Antibody variants against a helix-turn-helix protein

An arginine stands on a helix of our target, a DNA-binding helix-turn-helix protein, offering a long flank and a positively charged tip. Around it lie lysines, small polar side chains and an isoleucine.

The target sequence is: MAEIYKTDYIEIKKIMAEKEIKTIKELAEKTGINRNTLSNILNGKVQPSSDVMEKLVFSLEIPPEKAGRIFFSLILRTA

The starting binder, an antibody Fv, is: VH: QVQLVQSGAEVKKPGASVKVSCKASGYTFTDNDIHWVRQAPGQGLEWMGYIDPKNGNTKYNEKFRGKATMTSDTSASTAYMELSSLRSDDTAVYYCARSGDDSKAFDYWGQGTTVTVSS VL: DIVMTQSPSTLSASVGDRVTITCKASQDIMDILAWYQQKPGKAPKLLISQADTLESGVPSRFSGSGSGTEFTLTISSLQPDDFATYFCQQLMGGSLTFGQGTKLEIK

Structure prediction before any mutation:
Amino acid sequence: MAEIYKTDYIEIKKIMAEKEIKTIKELAEKTGINRNTLSNILNGKVQPSSDVMEKLVFSLEIPPEKAGRIFFSLILRTA
Amino acid sequence: QVQLVQSGAEVKKPGASVKVSCKASGYTFTDNDIHWVRQAPGQGLEWMGYIDPKNGNTKYNEKFRGKATMTSDTSASTAYMELSSLRSDDTAVYYCARSGDDSKAFDYWGQGTTVTVSS
Amino acid sequence: DIVMTQSPSTLSASVGDRVTITCKASQDIMDILAWYQQKPGKAPKLLISQADTLESGVPSRFSGSGSGTEFTLTISSLQPDDFATYFCQQLMGGSLTFGQGTKLEIK
């Protein structure tokens, strides 16, 4: 059941735009997460680990309610 | 030390199939996607798709759906691409390439396999 | 698919020249772009990843810049070894498309 939840990467991209984070390089610098890991999350290939989720939530200042909707969606979303 | 070694040149008739191999060494084969890239004579590079050797999942450029089949054998650290129903315009050099650890860019490439389709 | 358009298609230059090759994406790809060099009969060689990160062993006269939809590869002082074809590639989309290539020829 590890893949029952999917990440709403479209919403993450929207938050990046609001915070004027325009590149994977900038997101990696802000979060400390490996660029390839971030790329795989943002293209829907990989569900982030709890550690990676925490880093994203902290660095992007995502409210707890919104974080739940972003990382634990049961509805697949396409770009 | 990372190396991708491809099988040798092939000459085929129209309607035949060909299976190109790509043997990886110098790293853990299941850690990285293997991509296939086509280059027709005098032309540019054209991405065909990839296989994730960890789980066998594939993604194809729509142009090559039904033409190319990508597989892997983890016990042999080898990726394969089979081209079916060959036509003369399938004549090209076919490369395998590995996506990198720090980025998705193709950091190591096989030497290429020339497939020639002629009557 | 994200279309990558390189300019120029062919470039004639002399040893010592500063050369710039441009790549335009049909939509925003952030910095998820690579540059490759290919010599006749050889596999492509990765030069630059993530738009501006020089790969190990690549001479420092190569540099990349850009984000969003416009990217450049610059060779600050052209050497004989640099006459080759150059390709950009976007790695953002589902299909990982290349530019059509820029052939750099000796003048």

All structures here are computed, and every verdict on binding comes from a prediction about the interface rather than a measurement. Numbering runs sequentially along each chain. Binder residues carry VH or VL, and target residues go without a prefix. Each variant is compared with the best design so far, the template.

We begin in CDR-H3 with D to Y at VH position 102. Per the model, binding moves downward. The aspartate only grazes N34, R35 and N36, and the tyrosine variant has no reliable pose. Perhaps the ring is too bulky here, but the contacts cannot tell us.

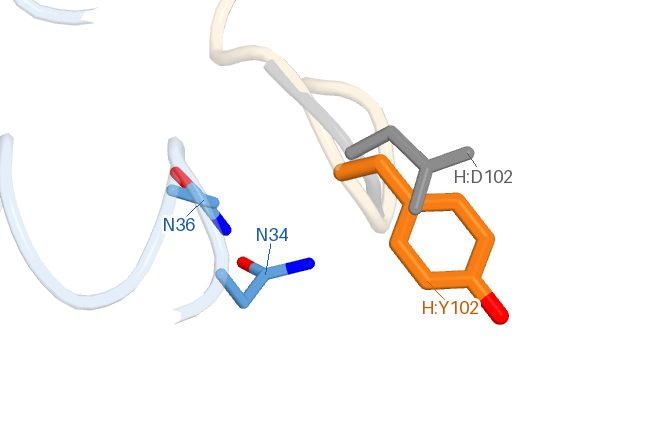
D to Y at VH position 102, overlaid on the template's pose near N34 and N36, with the old side chain gray, the new orange and target residues blue. Here and below, any dashes link polar atoms that lie close in one sampled model; some don't hold up in repeat predictions, and the text doesn't count them.

The way I read the prediction, Q to E at VL position 50 is a gain for binding. In CDR-L2, glutamine simply rests against R35, our arginine. Glutamate adds a salt bridge to it, contact with I24 and K25, and a backbone hydrogen bond to K25. An acid plausibly suits this basic patch, and the variant becomes the template.

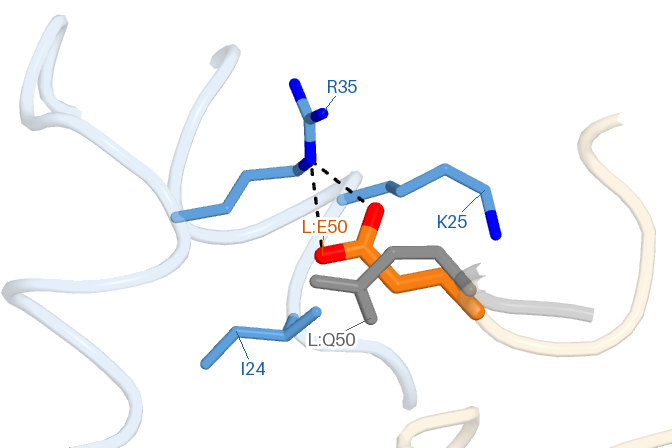
Q to E at VL position 50, with I24, K25 and R35.

E to A at the same VL position 50 greatly weakens predicted binding. Alanine has neither the charge for the salt bridge nor much surface to lay against R35, and the model cannot place this variant with confidence. Glutamate stays.

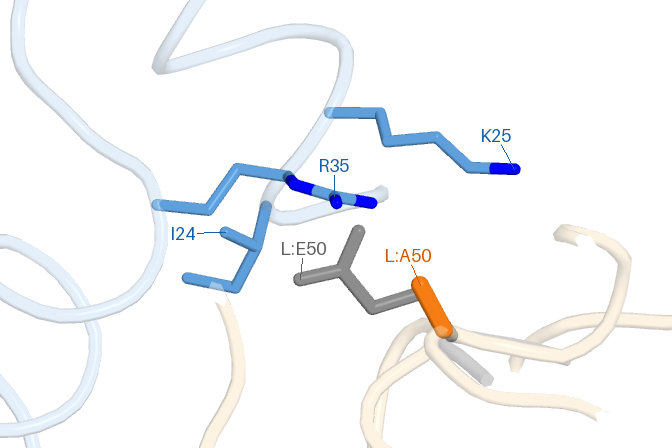
E to A at VL position 50, with I24, K25 and R35.

S to W at VH position 103 is a predicted loss. This CDR-H3 serine just brushes N36. Tryptophan yields no dependable pose, so crowding is only a guess.

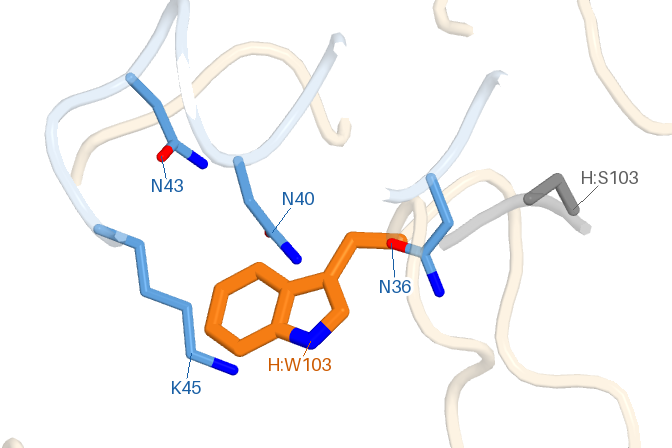
S to W at VH position 103, overlaid on the template's pose near N36, N40, N43 and K45.

After G to T at VL position 93, in CDR-L3, modelled binding moves upward. Both residues hardly reach N43, so the contacts leave the gain unexplained. We carry threonine forward.

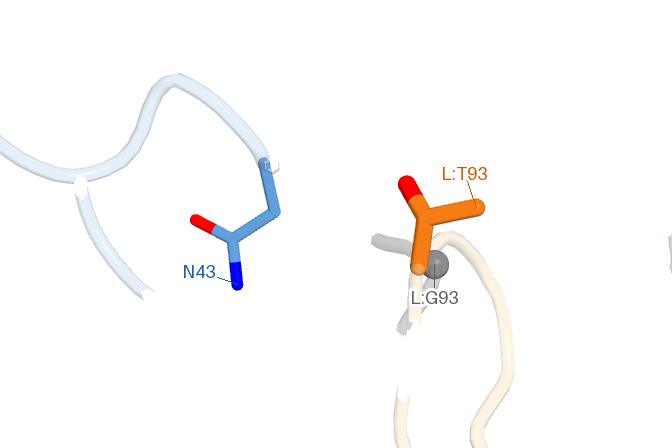
G to T at VL position 93, with N43.

Next comes a pair, I to E at VL position 32 and G to E at VL position 94, which I read as a predicted gain. In CDR-L1, VL E32 keeps the isoleucine's contact with I24 while adding a salt bridge to R35 and a hydrogen bond to S39. VL E94 lies against K45, where glycine has no steady partner. Some VH contacts go, including a salt bridge from VH D52 to K45. This comparison alone cannot divide the credit, and both edits enter the template.

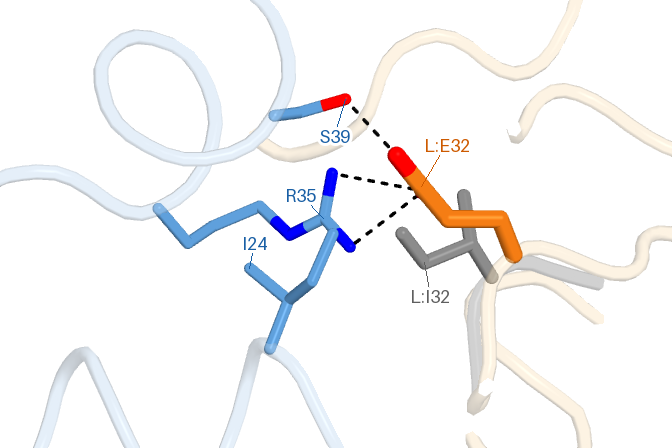
I to E at VL position 32, with I24, R35 and S39.

Together, E to D at VL position 32 and L to D at VL position 91 sharply weaken computed binding. The shorter acid at 32 still bonds to R35 and S39 but loses I24, while VL D91 only skims S39 and N43. Lost packing or a poorly partnered charge could be responsible, and we keep neither edit.

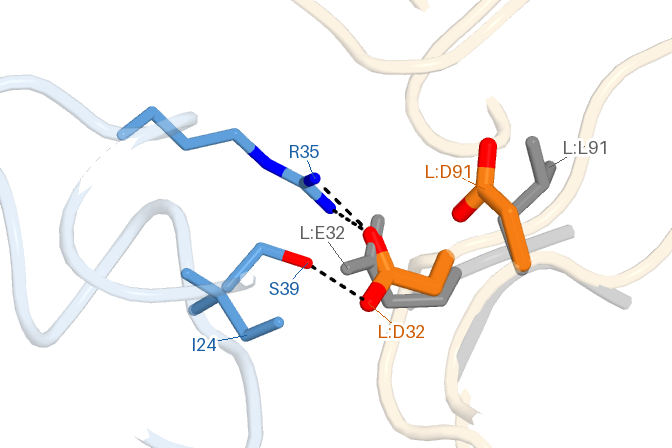
E to D at VL position 32 and L to D at VL position 91, with I24, R35 and S39.

E to V at VL position 50 is a predicted gain, and gives us a new template. Valine gives up the salt bridge to R35, but still nestles against K25 and R35 and makes a backbone hydrogen bond to K25. My inference is that, with VL E32 now pairing with the arginine, packing matters more here than charge. That would also fit the poor showing of the smaller alanine.

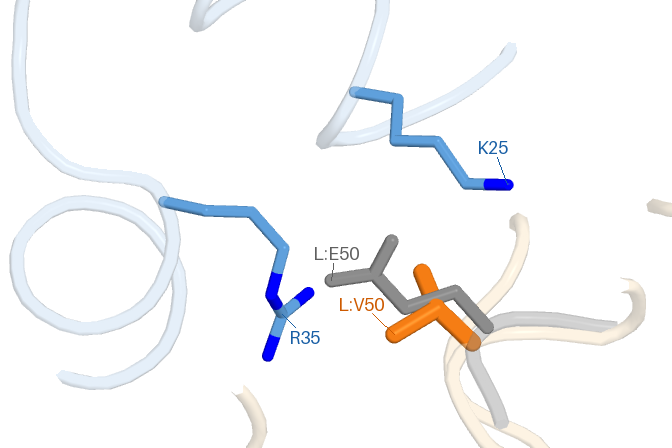
E to V at VL position 50, with K25 and R35.

After M to W at VL position 30 and D to H at VL position 31, modelled binding moves far downward. In the template, the methionine touches K13, M16, K22, T23 and I24, and the aspartate hydrogen-bonds to the backbone of I24 and K25. The variant has no trustworthy pose, and we cannot single out either edit.

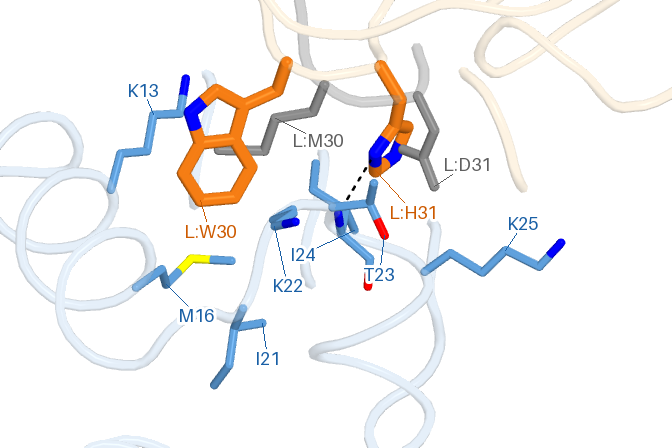
M to W at VL position 30 and D to H at VL position 31, with K13, M16 and I21 through K25.

As I see the prediction, S to R at VH position 103 is a loss. Either residue only grazes R35 and N36, but with arginine the hydrogen bonds from VH G100 to N36 and VH K104 to N40 disappear. Taken with tryptophan, this suggests that large side chains unsettle the loop.

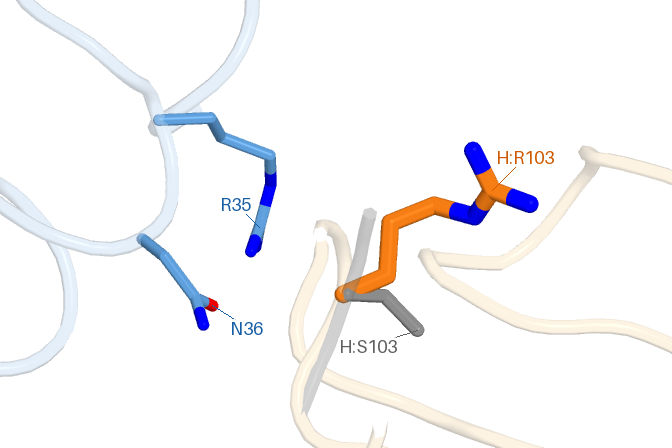
S to R at VH position 103, with R35 and N36.

D to S at VL position 31 greatly weakens predicted binding. Serine scarcely reaches T23, and the hydrogen bonds to the backbone of I24 and K25 are gone. A carboxylate is a good acceptor for backbone amides, and a short hydroxyl probably cannot stand in for it.

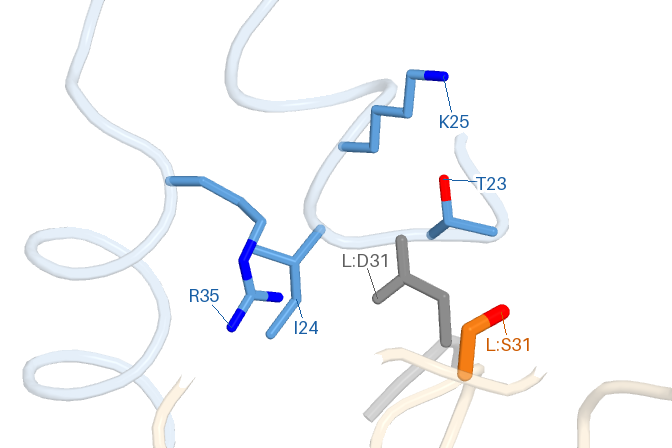
D to S at VL position 31, with T23, I24, K25 and R35.

K to Y at VH position 54, with K to W at VH position 104, is a large predicted loss. Position 54, in CDR-H2, has no steady target contact either way. At 104, tryptophan keeps a hydrogen bond to S39 and leans on N36, but drops the bond to N40. The salt bridge from VH D33 to K45 also goes. I suspect position 104, though the pair does not isolate it.

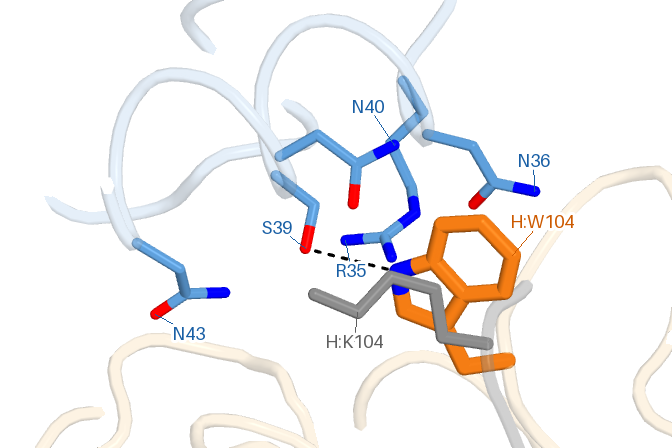
K to W at VH position 104, with R35, N36, S39, N40 and N43.

With E to G at VL position 94, computed binding moves downward. Returning to glycine removes this residue's contact with K45, and VH Y50 loses its own contact with that lysine. So the glutamate appears to contribute in its own right, and it stays.

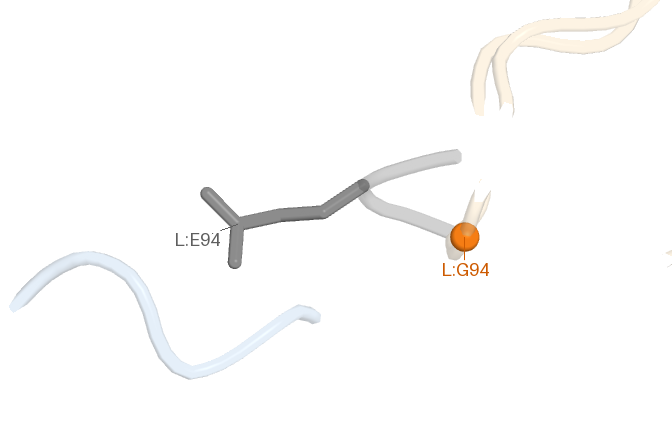
E to G at VL position 94, with the template overlaid on the variant's pose.

To my eye, the model makes D to E at VL position 31 a loss. Glutamate keeps the bonds to the target backbone and even adds a salt bridge to R35, yet VH G100, VH K104 and VL V50 each lose a hydrogen bond. The extra carbon may nudge the whole binder out of position.

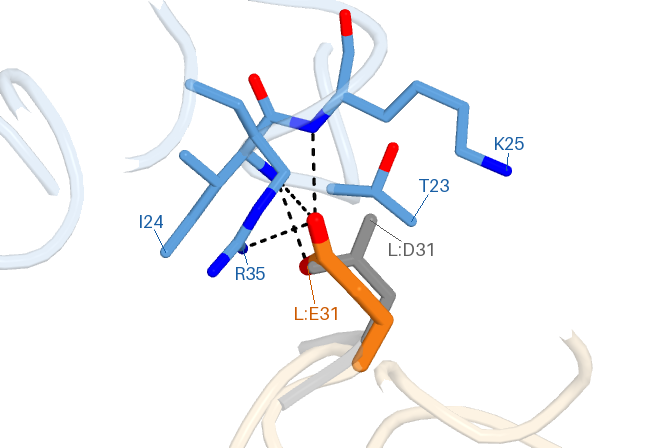
D to E at VL position 31, with T23, I24, K25 and R35.

K to D at VH position 104 severely weakens expected binding. Lysine lies against S39 and hydrogen-bonds to S39 and N40, whereas aspartate makes only glancing contacts. Even on a basic target, this spot seems to need lysine's reach and its ability to donate hydrogen bonds.

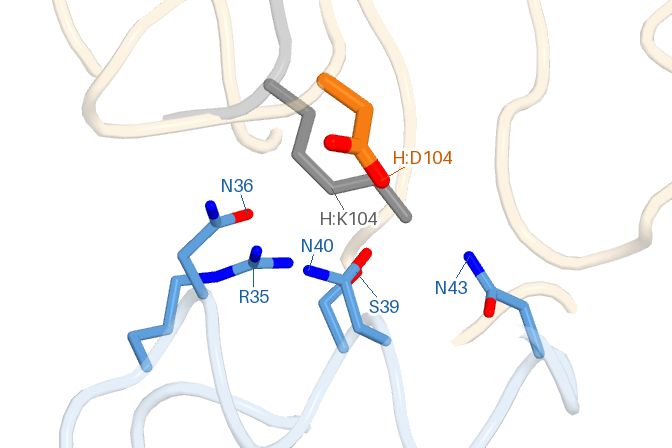
K to D at VH position 104, with R35, N36, S39, N40 and N43.

M to E at VL position 30 is a large predicted loss, with no convincing pose to inspect. Methionine's flexible, nonpolar chain probably suits the patch around M16 and I24 better than a charge does, despite the lysines nearby.

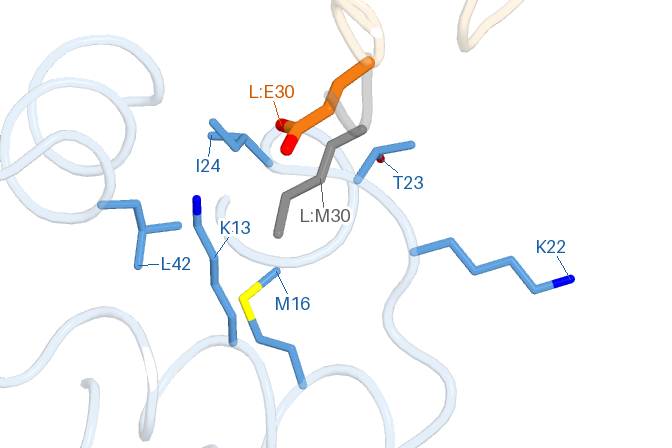
M to E at VL position 30, with K13, M16, K22, T23, I24 and L42.

After D to E at VH position 33, in CDR-H1, modelled binding moves neither clearly up nor down. Both acids form a salt bridge with K45, and a few contacts lost elsewhere carry no evident cost. The template keeps aspartate.

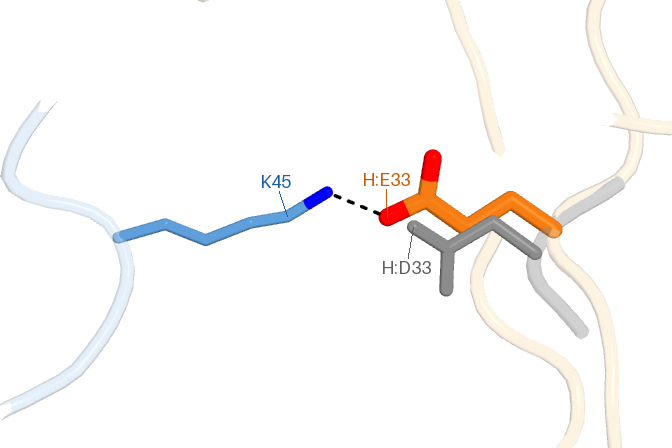
D to E at VH position 33, with K45.

I read E to I at VL position 32 as a large predicted loss. Isoleucine still touches I24 but cannot bond to R35 or S39, and VH K104 loses its hydrogen bonds too. This time the edit stands alone, so the glutamate earns credit of its own.

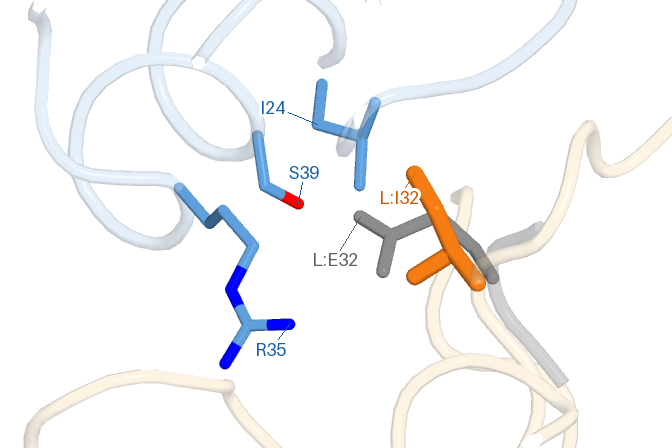
E to I at VL position 32, with I24, R35 and S39.

The best design of the series carries VL E32, V50, T93 and E94 with an unchanged VH. It is predicted to bind far better than the start, with a confidently modelled interface.

Its sequence is: VH: QVQLVQSGAEVKKPGASVKVSCKASGYTFTDNDIHWVRQAPGQGLEWMGYIDPKNGNTKYNEKFRGKATMTSDTSASTAYMELSSLRSDDTAVYYCARSGDDSKAFDYWGQGTTVTVSS VL: DIVMTQSPSTLSASVGDRVTITCKASQDIMDELAWYQQKPGKAPKLLISVADTLESGVPSRFSGSGSGTEFTLTISSLQPDDFATYFCQQLMTESLTFGQGTKLEIK

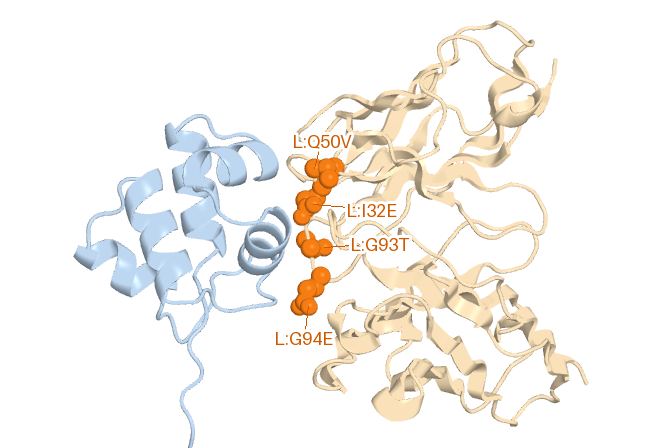
The final complex, with the target pale blue, the binder pale orange and side chains that differ from the start as orange spheres.

So what does this target want? In CDR-L1, the predictions favor methionine at VL 30 for the patch around M16, aspartate at VL 31 for the backbone of I24 and K25, and glutamate at VL 32 to reach I24, R35 and S39 together. With that glutamate present, they prefer valine at VL 50 against K25 and R35, alongside the salt bridge from VL D52 to K25.

Elsewhere they favor lysine at VH 104 for S39 and N40, with CDR-H3 backbone bonds to N36. Around K45 they favor glutamate at VL 94 and accept either acid at VH 33. Threonine is preferred to glycine at VL 93, for unclear reasons. They argue against bulky residues at VH 102 and 103, against trimming VL 50 to alanine, and against adding acids at VL 30 or VH 104 merely because the target is positively charged.